Variants of a minibinder against a chorismate mutase domain-containing protein

The target was a chorismate mutase domain-containing protein with this sequence: MSTTHAAPTHTETTAPGRTDGGETDGARGRIDALDEQIIALVRERMTVSAAVQSARIAAGGRRVNLSREMEILARYRDDLGKPGTALAMTLLELCRGRV

The starting minibinder had this sequence: SALKDLLKEGAKQFEKRVEASVEKDKVMRFLDNLRKGMKAVGAGAKAMQIFKQFEGKAEKILDNKGLSDDEKRDELQVEMLDFLFDVLESMQ

In silico complex, binder last:
């Protein structure tokens, strides 16, 4: 039976006992979209970081800049707390590549 | 905290130290002074254990004849960042 046509704004209707509505499903959809955006930004950051690193090396600078990385950690800590510091460490590792 | 402030300033001074020289004796002397400073501000056993692990990694980098001086600088700075993170996490 084509019961799906009966509810233009409904989430998928499930068997009895399900109380979760479209708000939860909509929130999950928004979270999935945000995760896609975050991953894309991380990949962009990796590309930009590689280009900056290459230009810095070509100009005689260092591949790794501890003072800059400490500033990035502090920014993430200030905005996101202790979990933000861990996130920044992971981002720096991804963007630095192999050391 | 006094430990947190010491470590953040120590990391900046470490960067300047290895910029100037990656000679093993000079770098290891700097690290010994940092260790003493950590004890003076009351760093606990966990923080001192994390320092010992970092010191060992730094010594291996400095002894690695396969690395250029600039490669040693890069690796030492990454290890210092990892050390800072580990100590700060241990203080939770």
């Amino acid at each position: 039976m084509s019961t799906t046509h009966a509810a233009p704004t409904h989430t998928e209707t499930t068997a009895p006992g399900r109380t979760d509505g479209g708000e939860t499903d909509g929130a999950r959809g928004r979270i999935d979209a945000l995760d896609e955006q975050i991953i894309a930004l991380v990949r962009e950051r990796m590309t930009v970081s590689a280009a900056v690193q290459s230009a810095r090396i070509a100009a005689g600078g260092r591949r790794v800049n501890l003072s800059r990385e400490m500033e990035i950690l502090a920014r993430y800590r200030d905005d996101l707390g202790k979990p933000g510091t861990a996130l920044a460490m992971t981002l720096l590792e991804l963007c630095r590549g192999r050391v | 905290s006094a430990l947190k402030d010491l470590l953040k300033e120590g990391a900046k001074q470490f960067e300047k130290r290895v910029e100037a020289s990656v000679e093993k004796d000079k770098v290891m002397r700097f690290l010994d002074n940092l260790r003493k400073g950590m004890k003076a501000v009351g760093a606990g056993a966990k923080a001192m254990q994390i320092f010992k692990q970092f010191e060992g990694k730094a010594e291996k980098i400095l002894d690695n004849k396969g690395l250029s001086d600039d490669e040693k600088r890069d690796e030492l700075q990454v290890e210092m960042l990892d050390f800072l993170f580990d100590v700060l996490e241990s203080m939770q």

All structures and outcomes described here were predicted by a model, and none was checked in the laboratory.

The first variant, L81M, was less likely to bind than the starting design, by the model. L81, on binder helix 4, had nestled among target L66, E69, L73 and M89, and with methionine there the binder could not be placed reliably. This largely nonpolar patch may prefer a compact, branched side chain to a longer, flexible one.

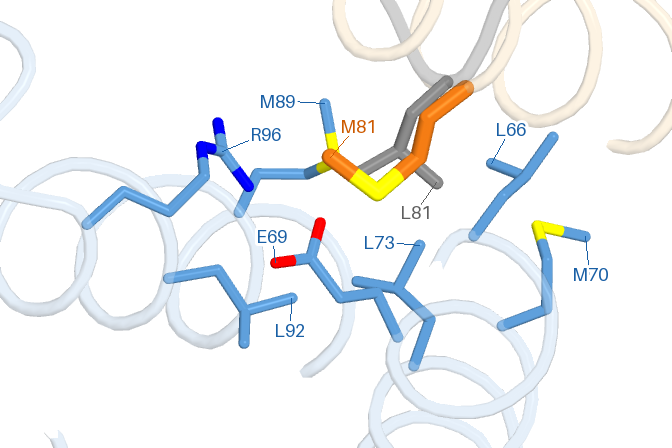
L81M is shown with the old side chain in gray, the new one in orange, and target residues including L66, E69, L73 and M89 in blue. These views use one predicted model apiece and draw its polar contacts as dashes; the discussion ignores those that don't recur across predictions.

E15D, on helix 1, reduced predicted binding. The glutamate had hydrogen-bonded to the backbone of target L66 and S67 and to the S67 side chain, while resting against L66. Aspartate keeps the charge but is a carbon shorter, so it may have lacked the reach, although no dependable pose was available to show this.

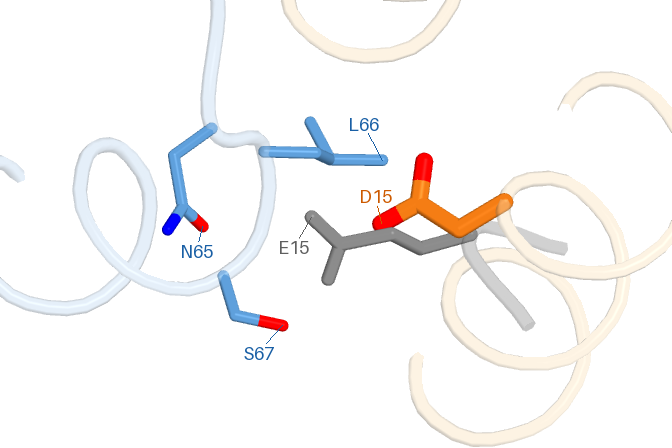
E15D is shown beside target N65, L66 and S67.

With L84V, predicted binding was essentially unchanged, and the starting design remained the current lead. Both leucine and valine lay against target M70 from helix 4, suggesting that the smaller nonpolar side chain sufficed. Elsewhere, binder D74 gained a salt bridge to target R63.

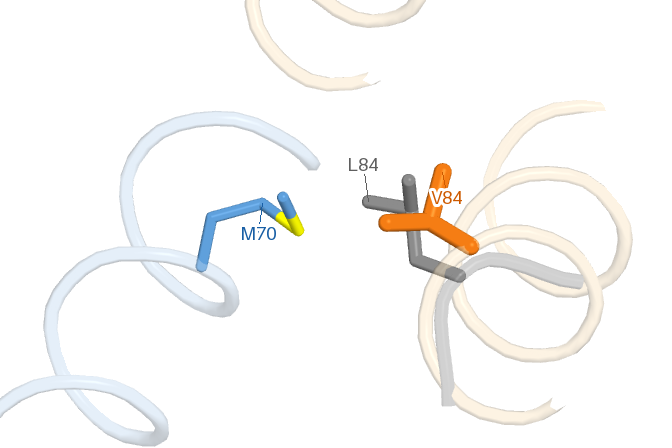
L84V is shown next to target M70.

The calculation disfavored F85I. On helix 4, the phenylalanine ring had covered target T85, A86 and M89, whereas the isoleucine variant had no well-defined placement. A side chain branched close to the backbone probably could not substitute for the broad aromatic face.

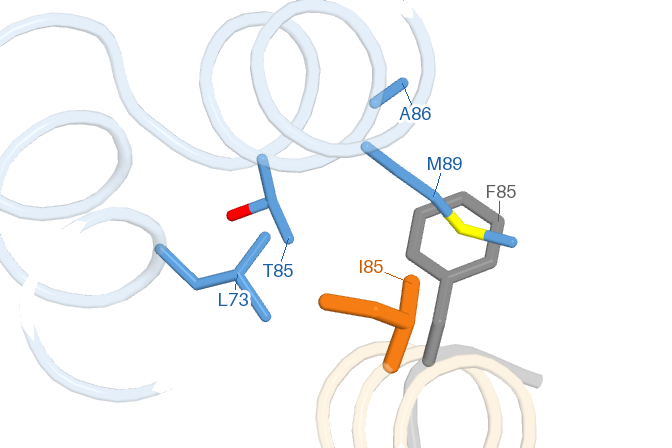
F85I is shown with target L73, T85, A86 and M89.

D70N was expected neither to help nor to hurt, and was not kept. The helix 4 aspartate had formed a salt bridge with R62 in a target loop, which the neutral asparagine only grazed. Binder Q92 gained a hydrogen bond to target K82, so the lost bridge was perhaps minor or offset.

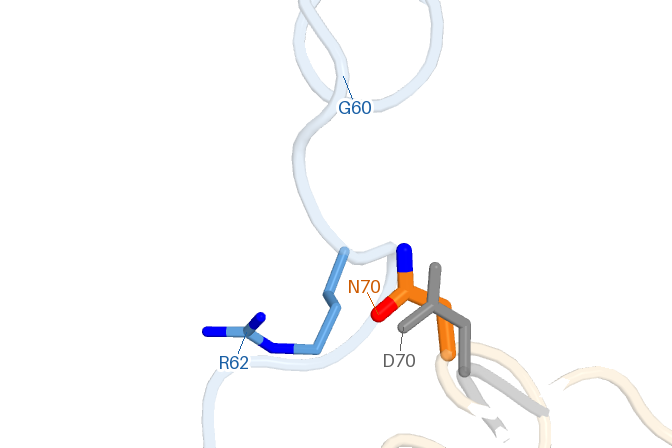
D70N is shown near target G60 and R62.

A variant combining E15N and D82M was predicted to bind more weakly, and its pose was uncertain. Asparagine, like aspartate, may be too short for the hydrogen bonds that E15 made to target L66 and S67. D82, on helix 4, had only brushed target M89, but the effects of the two replacements could not be separated.

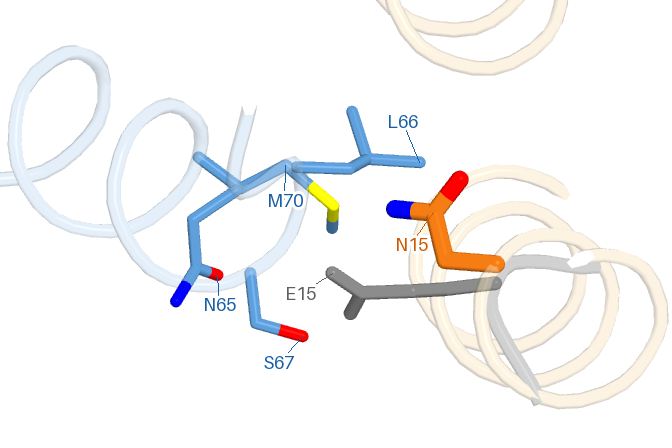
E15N is shown with the variant laid onto the earlier design's pose, near target N65, L66, S67 and M70.

Together, Q77V and V78R on helix 4 were expected to hurt. Binder Q77 had touched target L66 and hydrogen-bonded to its backbone, while V78 had sat against target V64, R96 and V99. A valine side chain cannot make that bond, and arginine would bring positive charge near target R96. Either could have mattered, and the model gave no trustworthy arrangement.

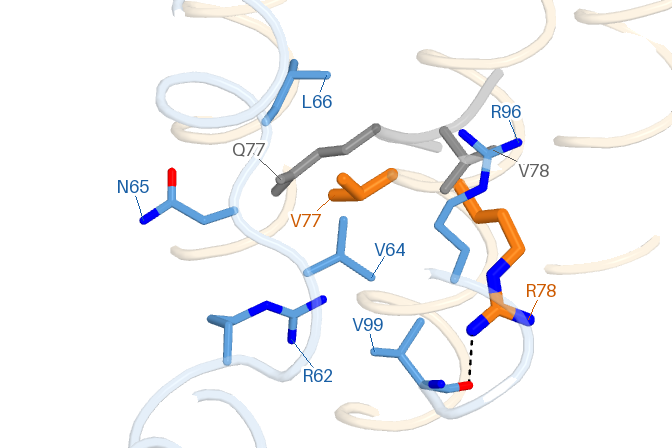
Q77V and V78R are shown among target residues including V64, L66, R96 and V99.

Predicted binding fell with L81W. The model could not settle on a pose, and tryptophan was plausibly too bulky for the space among target L66, E69, L73 and M89. Taken with L81M, this suggested that shape mattered here as well as hydrophobicity.

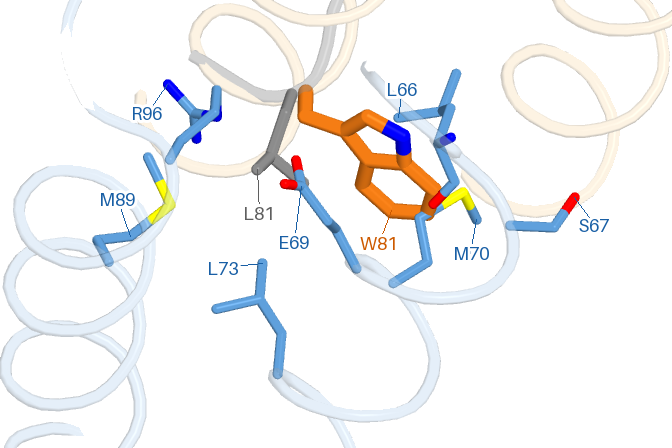
L81W is shown with the variant laid onto the earlier design's pose, amid target residues including L66, E69, L73 and M89.

F85Y was about as likely to bind as the current lead, by the model, and was set aside. Tyrosine covered target T85, A86 and M89 just as phenylalanine had. The contrast with isoleucine pointed to a preference for an aromatic ring.

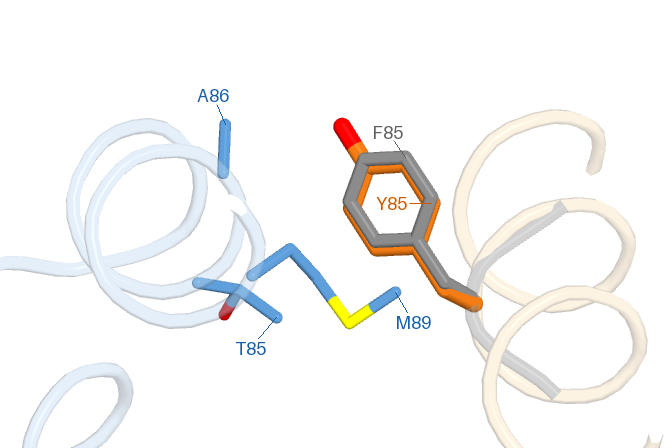
F85Y is shown against target T85, A86 and M89.

G10F, on helix 1, was disfavored by the calculation. The glycine had made no persistent contact with the target and the variant could not be positioned with confidence, so contacts did not explain the result. A large ring may have disturbed the binder's own packing.

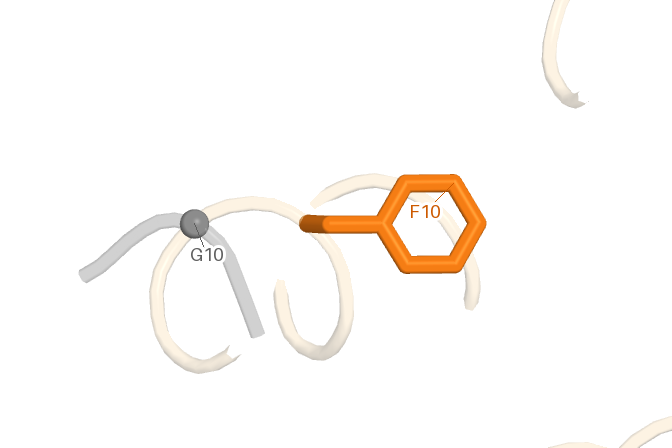
G10F is shown with no target residue close enough to be drawn.

K4E improved predicted binding and became the current lead. The helix 1 lysine had held its positive charge near target R77, whereas glutamate formed a salt bridge with that arginine. Turning a repulsion into an attraction was the likely reason.

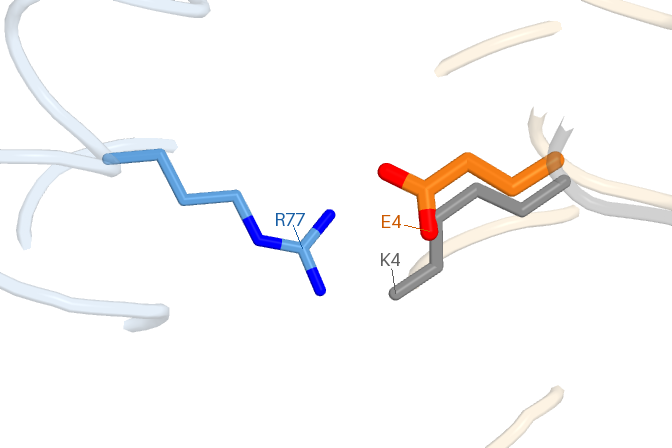
K4E is shown beside target R77.

Adding D74E to that lead left predicted binding about the same, and it was not carried forward. The helix 4 aspartate had paired with target R62, touched V64 and hydrogen-bonded to the V64 backbone. In a shifted pose, glutamate bridged to both R62 and R63 instead. Binder L81 and F85 gained packing while Q77 lost its hydrogen bond and V78 lost packing, changes that may have cancelled out.

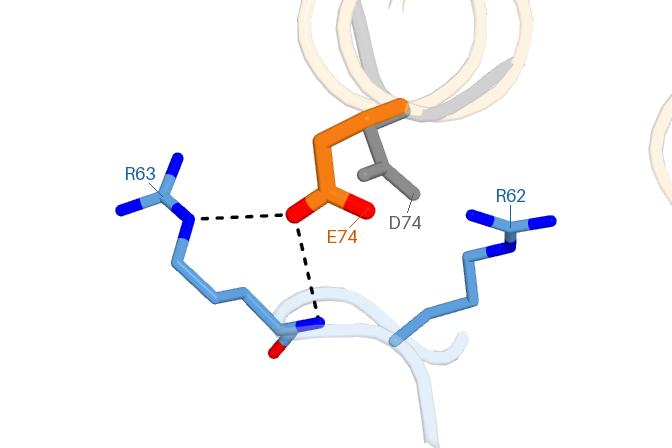
D74E is shown with target R62 and R63, with the old binder laid onto the new pose.

The E89K variant was predicted to bind far more tightly and took over as the current lead, retaining K4E. On helix 4, glutamate had simply rested against target K82, whereas lysine lay along target M89 and formed a salt bridge with E93. Its nonpolar stem and charged tip appeared to suit those neighbors. The pose also shifted, which may have contributed: binder E4, K8 and K12 gained contacts with target T85, M70 and S67, respectively, while binder D74 lost its bridge to R62 and its hold on V64.

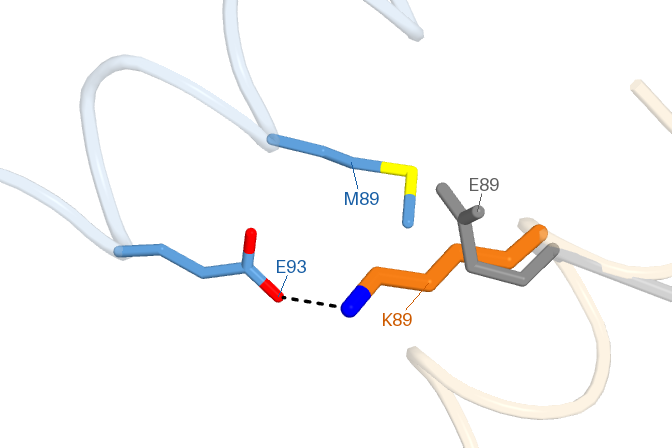
E89K is shown with target M89 and E93, with the old binder laid onto the new pose.

Pairing R73W with V78Q sharply reduced predicted binding. On helix 4, tryptophan kept R73's contact with target R62 without the like charge, but glutamine hardly reached target V64, where valine had packed against R63, V64 and V99. Binder D70 and D74 also lost hydrogen bonds to the target loop, although Q77 gained contact with V64. A looser fit along that loop was a plausible cause, but neither replacement could be blamed alone.

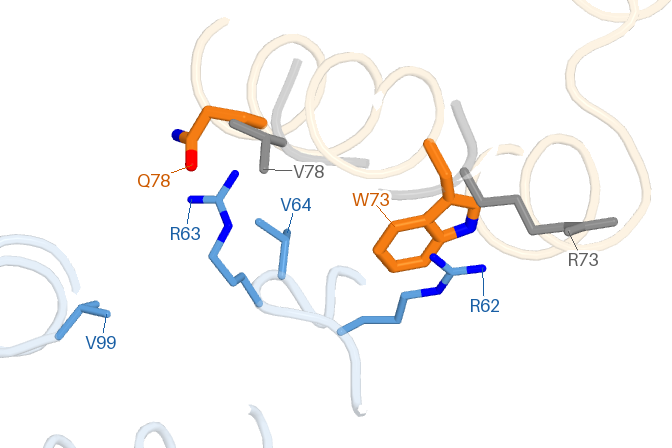
R73W and V78Q are shown with target R62, R63, V64 and V99.

The calculation was indifferent to R73K, so the current lead stood. Arginine had pressed against target R62 despite their shared charge, while lysine made only glancing contact. Any relief of repulsion may have been balanced by lost packing.

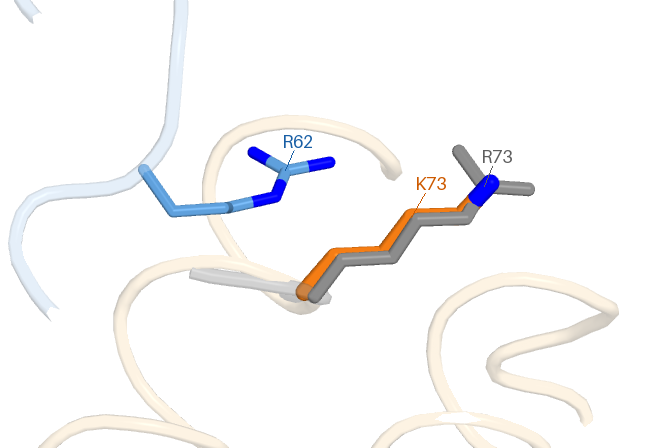
R73K is shown near target R62.

K8Y with L84V was favored by the calculation, and both joined the current lead. On helix 1, lysine had touched only target M70, whereas tyrosine spread across M70, L73 and A74. V84 kept leucine's contact with M70. Binder D5 gained a salt bridge to target R77, and binder F85 and L88 reached target L73, though E4 lost its hydrogen bond to target T85. Since L84V alone had been neutral, the ring was the likelier contributor, but that comparison came from an earlier background.

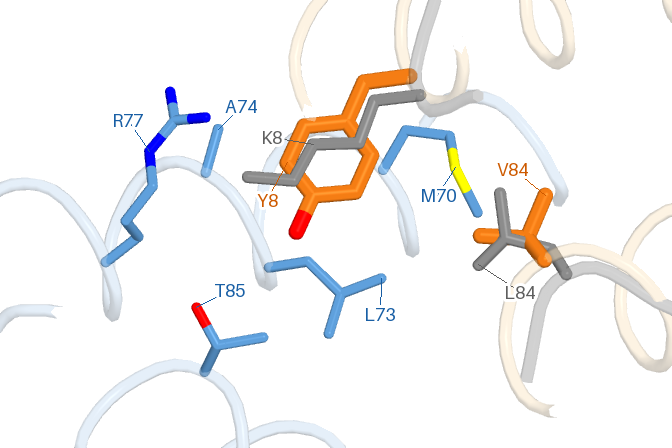
K8Y and L84V are shown with target M70, L73, A74, R77 and T85.

Y8K combined with F85Y was expected to hurt and was not adopted. Lysine still touched target M70 and L73 but missed A74. Y85 hydrogen-bonded to target E69 and R96 while giving up contact with L73 and L92. Binder D5 lost its salt bridge, and L88 and Q92 lost packing. Thinner coverage of the nonpolar surface may have outweighed the new hydrogen bonds, though neither replacement was tried alone in this lead.

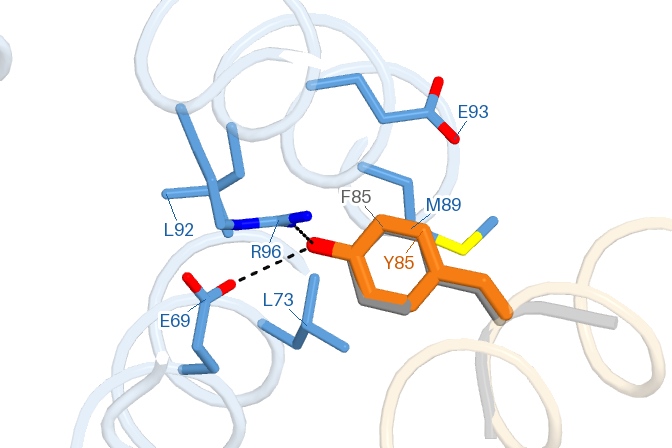
F85Y is shown among target E69, L73, M89, L92, E93 and R96.

The best design overall carried K4E, K8Y, L84V and E89K. It had a confidently modelled interface and was far more likely to bind than the start, by the model. Its sequence was: SALEDLLYEGAKQFEKRVEASVEKDKVMRFLDNLRKGMKAVGAGAKAMQIFKQFEGKAEKILDNKGLSDDEKRDELQVEMLDFVFDVLKSMQ

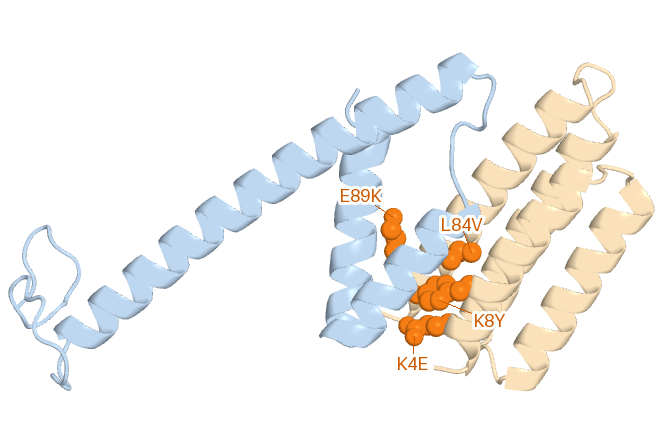
The final complex is shown with the target in pale blue, the binder in pale orange, and side chains that differ from the start as orange spheres.

Overall, the predictions favored a binder whose helices 1 and 4 covered the nonpolar surface formed by target V64, L66, M70, L73 and M89. On the binder, that meant leucine at 81, an aromatic ring at 85, either leucine or valine at 84 and, on evidence from paired replacements only, tyrosine at 8 and valine at 78. Around this core, they favored glutamate at 15 to reach the backbone of target L66 and S67, glutamate at 4 opposite target R77, and lysine at 89 opposite target E93. Binder positions 70, 73 and 74, facing the target's arginine-bearing loop, tolerated conservative replacements without benefit.

The predictions argued against a positive charge at binder position 4, a shorter side chain at 15, methionine or tryptophan at 81, isoleucine at 85 and phenylalanine at 10. Long polar side chains at 78 also looked worth avoiding, although each was tried only alongside another replacement.